Researcher: The target is very short patch repair endonuclease from Pseudomonadota, an enzyme that nicks DNA at T:G mismatches.

Its sequence is: MSDTLTKTQRSERMGRIKHKDTKPEMKVRKLVHGMGYRYRLHKVNLPGKPDLVFSSRKKIIFVHGCFWHRHPDPCCKLARLPKSKIDFWLPKLEGNRKRDEENLRRLNASGWDVLVVWECEIKDKERLKAHIKEFLE

The starting minibinder, of 64 residues, is: QETEAQKMADGVKGLIEEYKAADAEEKEEYKELMAQLIAHNSEEEPDDEEINALIEEMKAFIAE

Modelled complex:
Amino acid sequence: MSDTLTKTQRSERMGRIKHKDTKPEMKVRKLVHGMGYRYRLHKVNLPGKPDLVFSSRKKIIFVHGCFWHRHPDPCCKLARLPKSKIDFWLPKLEGNRKRDEENLRRLNASGWDVLVVWECEIKDKERLKAHIKEFLE
Amino acid sequence: QETEAQKMADGVKGLIEEYKAADAEEKEEYKELMAQLIAHNSEEEPDDEEINALIEEMKAFIAE
């Protein structure tokens, strides 16, 4: 086998899972699973098709990419808007953010508690674990 | 008159130009944005020739 495979090709060849292990939602799912919590993947009936659903606790976790969902933390460098083609990017990204707000509103109105985990928060696993435990319990 | 695929391709081209003009610190930040675009496109899996070419170009930049 050639050793000239790109990083992307190696990631794809090493992956045995339907989704790449580098995706934020997969990292959070693995983390939550290792903590011992039971969850279901999204339900088709729920607004926004949440990433993790804890039905007995009436709790939901979304995992959001900071760029695509416009993480509102001004310190988040992953949420930076492009400088060019703003007439394309801004409406597209704002559309996502507004849809997220509406989904949250609908879920809250149906009695769900919702936690959003941002991509940039995943690298500090111990802090994330504590935050998730506090939210779920 | 412009298709959504053409608008997306133009947006990605603009981002690539920003990357090329960026200093070393900003280039690393742009690589993370490019990774998000690549992941998004693979999940959407649009069959657009120009976007696919831009995806491969971004993968090459990330590998640098």

Where does it sit?

Modeller: Its first two helices lie against a site that includes the target's aromatic F67, W68, F88 and W89 and the stretch from K77 to S84. Every structure and outcome here is a computed view of that interface, not a laboratory measurement.

Researcher: Binder E43, in helix 2, forms a salt bridge with target K23 but lies near the like-charged target E25. What does E43->Y do?

Modeller: Predicted binding is about the same, so the baseline stays. The tyrosine rests against target H19 and K23, and binder E45 gains a salt bridge to target K92. Gains and losses may cancel.

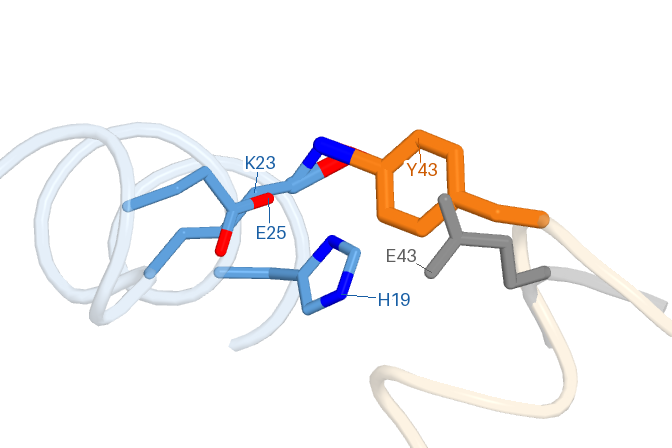
E43->Y, with the old side chain gray, the new one orange, and target H19, K23 and E25 blue. These views use one predicted model apiece and draw its polar contacts as dashes; the text follows the consensus of the predictions, so the two can differ.

Researcher: H40, in the same helix, leans on target W68. What about H40->Y?

Modeller: It is computed to be neutral and is not kept. Tyrosine also meets W68, so one ring can apparently replace the other, though binder M8 loses touch with target W89.

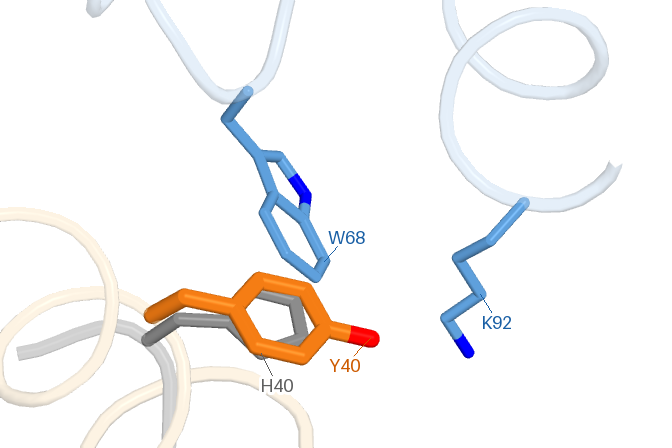
H40->Y with target W68 and K92.

Researcher: E18, in helix 1, touches target P82 and K83 and hydrogen bonds to the K83 and S84 backbone and the S84 side chain. And E18->M?

Modeller: That mutant is far less likely to bind, by the model, and has no reliable placement on the target. Methionine's inability to replace those hydrogen bonds is a plausible cause.

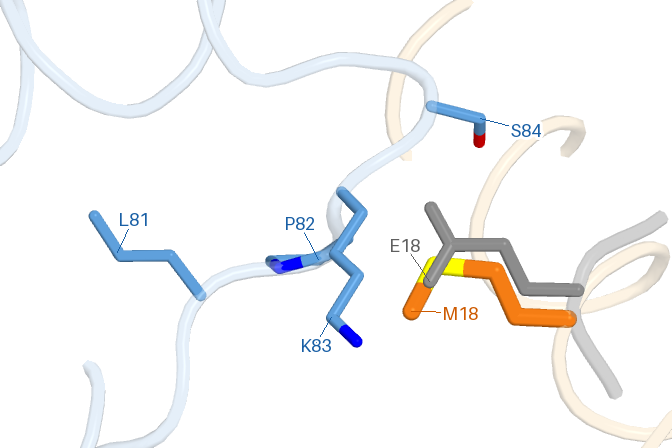
E18->M with target L81, P82, K83 and S84.

Researcher: E45, in a binder loop, has no consistent contact with the target. How does E45->Y fare?

Modeller: It is predicted to improve binding and becomes the baseline. Tyrosine makes no lasting contact either. Binder M8 now reaches target K92, but the contacts offer no clear explanation.

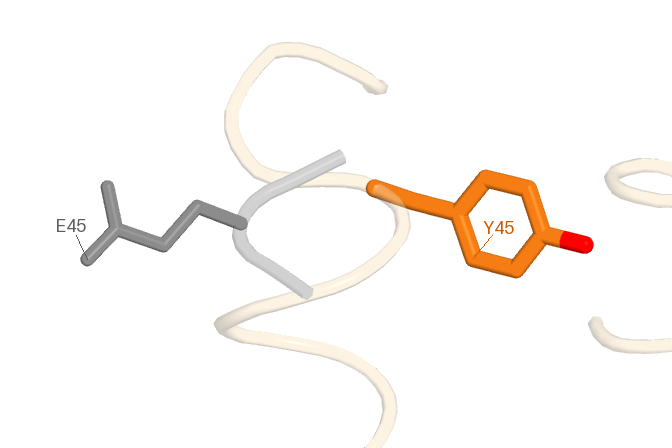
E45->Y, with the old binder laid onto the new pose and no target residue close enough to draw.

Researcher: Back at binder H40, against target W68, what does H40->L do?

Modeller: The prediction hardly moves, and histidine stays. Leucine keeps the W68 contact, which suggests that an aromatic ring is not required.

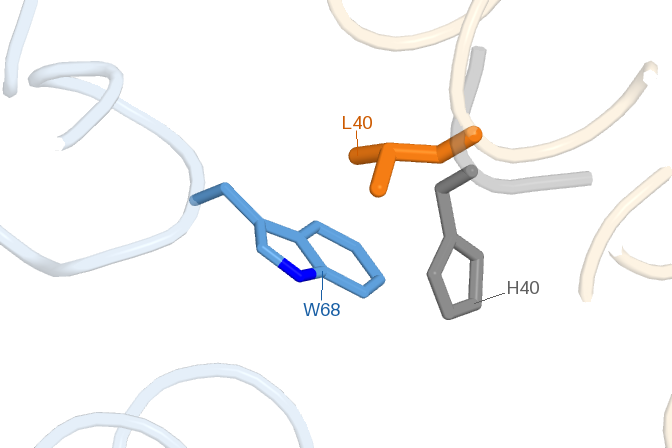
H40->L with target W68.

Researcher: G11, in helix 1, only grazes target K85, F88 and W89. What happens with G11->I?

Modeller: The change is computed to be strongly unfavorable, and no dependable bound arrangement emerges. Glycine probably lets the helix approach closely, where a branched side chain would get in the way.

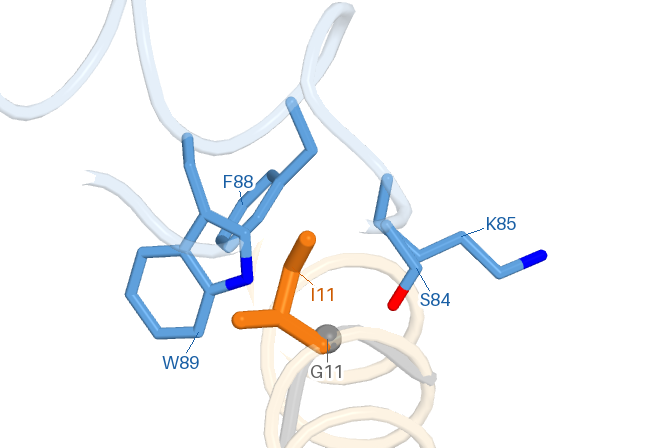
G11->I laid onto the earlier design's pose, with target S84, K85, F88 and W89.

Researcher: E32, in helix 2, touches target L78 and sits near target E119. What about E32->S?

Modeller: This mutant is more likely to bind, by the model, and is the new baseline. Serine keeps the L78 contact and hydrogen bonds to E119, probably replacing repulsion between two acids with an attraction. Binder Q36 also gains contact with target W68, while binder L33 loses target L78.

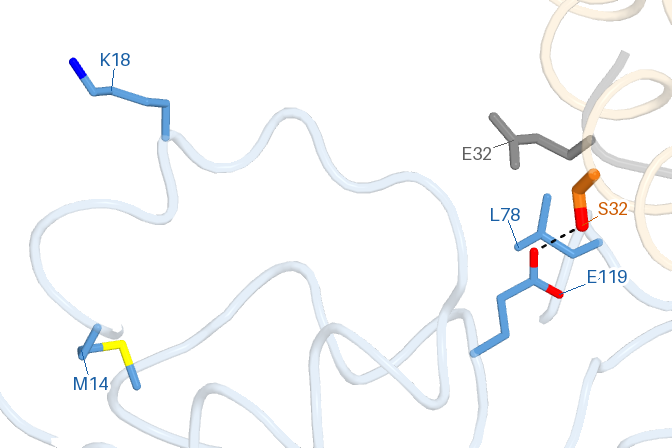
E32->S with target M14, K18, L78 and E119.

Researcher: L37, in helix 2, nestles against target F67, W68 and W89. And L37->M?

Modeller: It is predicted to impair binding severely. Methionine meets the same residues, although binder Q36 loses target W68. The contacts hardly explain so large a drop; perhaps leucine's branched shape fits better than a flexible chain.

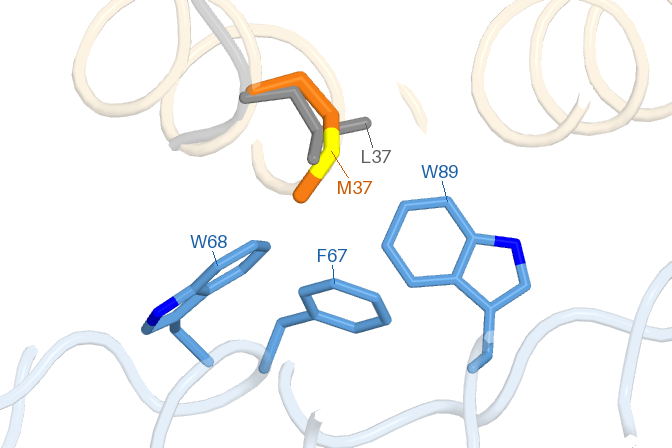
L37->M, with the old binder laid onto the new pose, and target F67, W68 and W89.

Researcher: What if binder H40, still on target W68, takes the change H40->W?

Modeller: That is computed to be unfavorable. Tryptophan still touches W68, and the binder's G11 backbone gains a hydrogen bond to target W89. Since tyrosine and leucine are tolerated, the double ring may be too bulky.

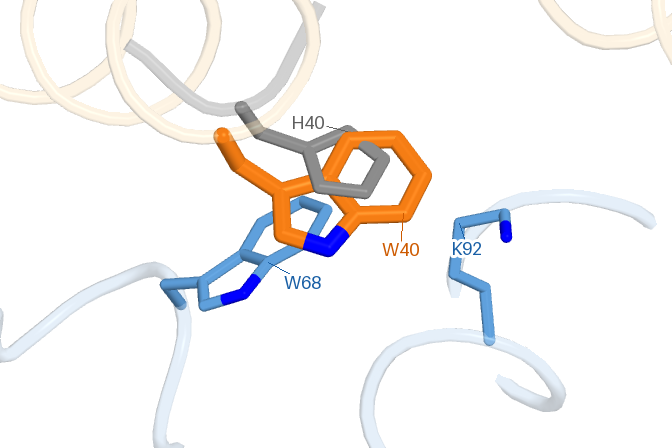
H40->W with target W68 and K92.

Researcher: L33, in helix 2, rests on target F67. How does L33->I compare?

Modeller: Expected binding is level with the baseline, which stands. Isoleucine keeps F67 and also touches target R80, but that extra contact seems to add little.

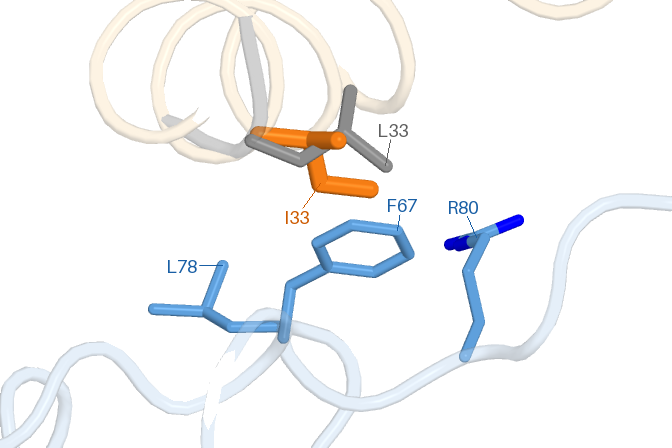
L33->I with target F67, L78 and R80.

Researcher: In this baseline, binder E18 touches target P82 and K83 and hydrogen bonds to the K83 backbone. What does E18->W do?

Modeller: By the model, binding becomes much less likely. Tryptophan lies along target R80, L81 and P82 without the hydrogen bond, and binder L37 loses target F67. As with methionine, a nonpolar surface seems a poor substitute for the carboxylate.

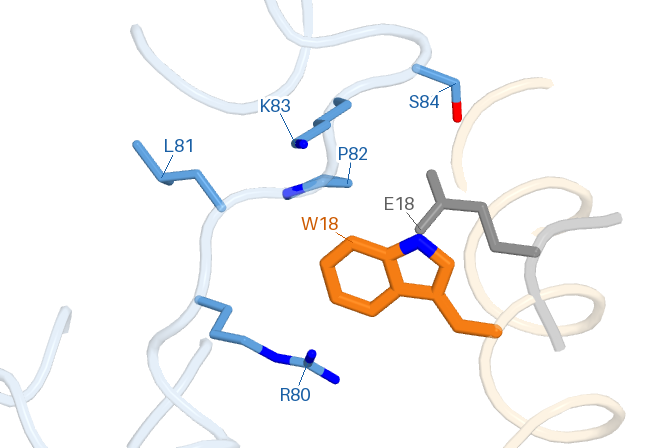
E18->W with target R80, L81, P82, K83 and S84.

Researcher: M8, in helix 1, contacts target F88, W89 and K92. What about M8->I?

Modeller: The change is predicted to impair binding. Isoleucine keeps F88 and K92 but loses W89, perhaps for lack of reach. A new salt bridge from binder E4 to target K92 apparently cannot compensate.

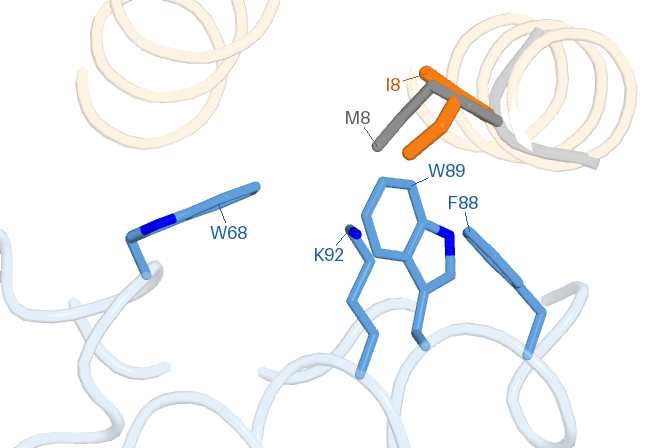
M8->I with target W68, F88, W89 and K92.

Researcher: Y30, in helix 2, lies against target R80. And Y30->F?

Modeller: Computed binding is much the same, so tyrosine stays. Phenylalanine holds the R80 contact, suggesting that the hydroxyl matters little. The hydrogen bond from binder G11 to target W89 appears here too.

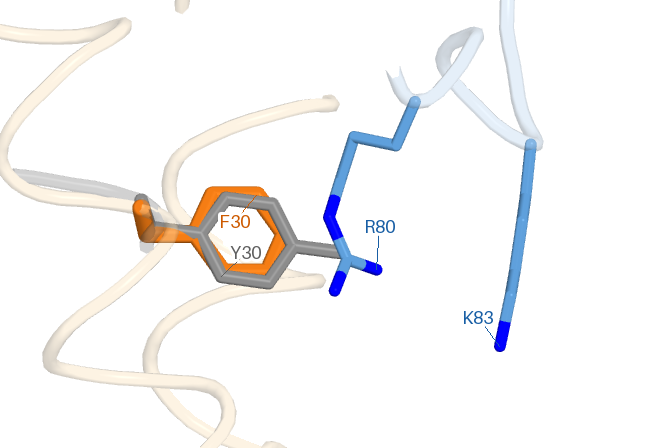
Y30->F with target R80 and K83.

Researcher: Returning to binder L33, on target F67, what does L33->K do?

Modeller: It is computed to be favorable and joins the baseline. Lysine still touches F67 and hydrogen bonds to the target's R80 backbone, which neither leucine's nor isoleucine's side chain can do. That may explain the gain, though other contacts shift. Binder E18 regains a hydrogen bond to target S84, binder M8 trades target K92 for W68, and binder L15 loses target P82 and W89.

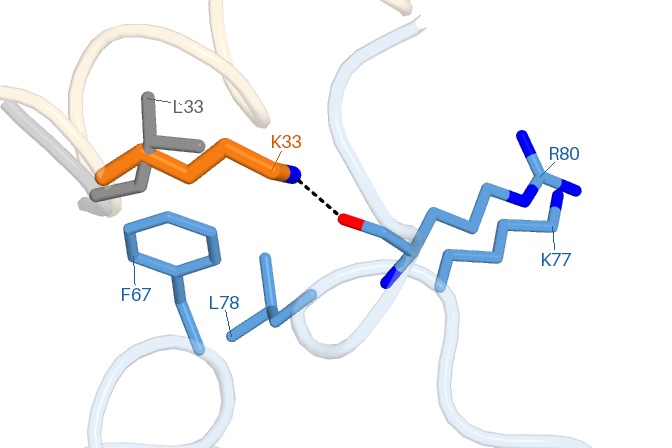
L33->K with target F67, K77, L78 and R80.

Researcher: Binder M8 now touches target W68, F88 and W89. How does M8->Q fare?

Modeller: There is no appreciable difference in predicted binding, and methionine remains. Glutamine keeps F88 and hydrogen bonds to target K92, which may offset the lost aromatic contacts.

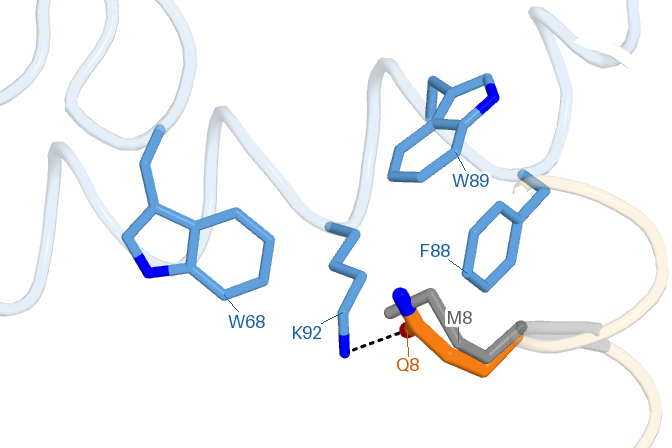
M8->Q with target W68, F88, W89 and K92.

Researcher: Binder G11 still just brushes target K85, F88 and W89. What about G11->W?

Modeller: The model rates this mutant less likely to bind. Tryptophan presses against those residues and target K92, and binder L15 and E26 gain contacts with target P82 and K83, respectively. However, binder K7 loses target F88, and binder M8 loses target W68 and W89. The ring probably displaces its neighbors, though isoleucine's larger penalty suggests that shape matters as well as size.

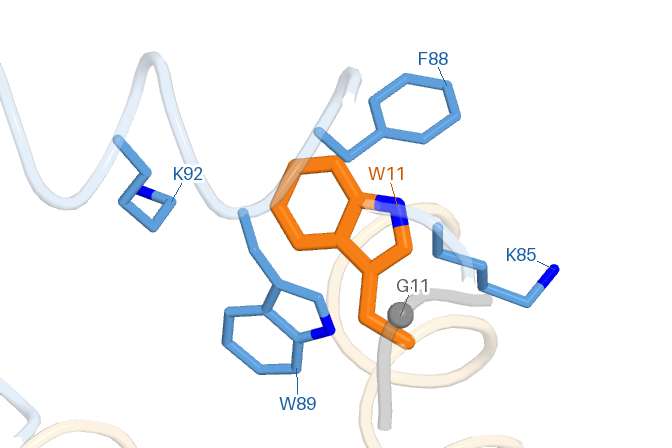
G11->W with target K85, F88, W89 and K92.

Researcher: E26, in helix 2, makes only glancing contact with target K83. And E26->T?

Modeller: Predicted binding is essentially unchanged, and the baseline holds. Threonine has no persistent target contact, so this position seems peripheral.

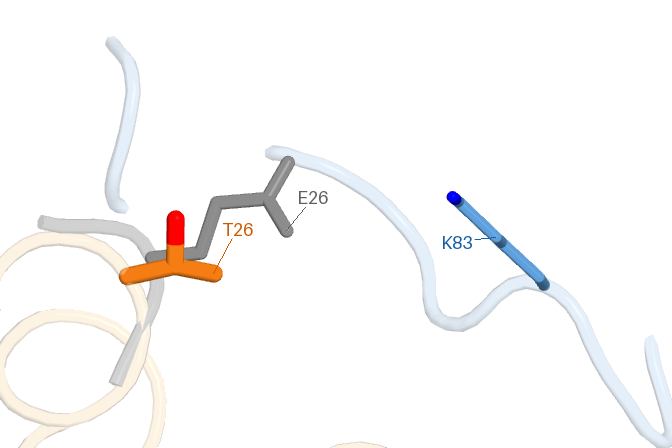
E26->T with target K83.

Researcher: Which design is best overall?

Modeller: The one carrying E45->Y, E32->S and L33->K. By the model, it is far more likely to bind than the start, and its interface is predicted with confidence.

Its sequence is: QETEAQKMADGVKGLIEEYKAADAEEKEEYKSKMAQLIAHNSEEYPDDEEINALIEEMKAFIAE

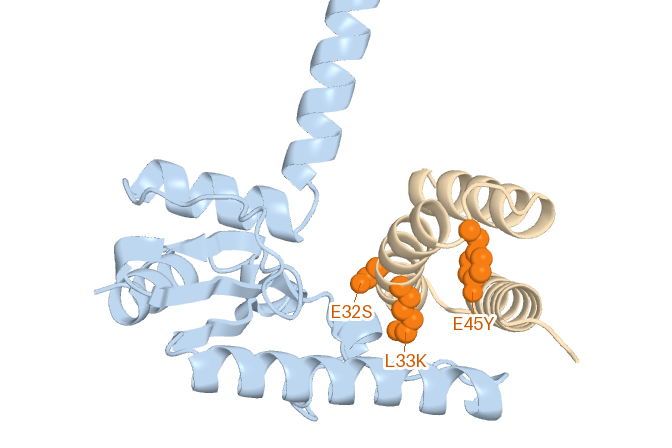
The whole final complex, with the target pale blue, the binder pale orange, and side chains that differ from the start as orange spheres.

Researcher: What does this target want from a binder?

Modeller: The predictions favor a close fit to its aromatic patch, surrounded by hydrogen bonds. On the binder, that means leucine at 37 against target F67, W68 and W89, glycine at 11, and methionine or glutamine at 8. Position 40 accepts histidine, tyrosine or leucine against target W68.

Around that core, they favor glutamate at 18 for the target's K83 and S84 loop, a small hydrogen-bonding serine at 32 for target E119, and lysine at 33 to reach past target F67 to the R80 backbone. Tyrosine at 45 is favored for unclear reasons. Binder K7, E25, E29 and Q36 also contact the target, but no mutant tests them.

The predictions disfavor an acid at 32, nonpolar replacements at 18, bulky side chains at 11, isoleucine at 8 and tryptophan at 40. At 37, they disfavor even the seemingly mild change to methionine.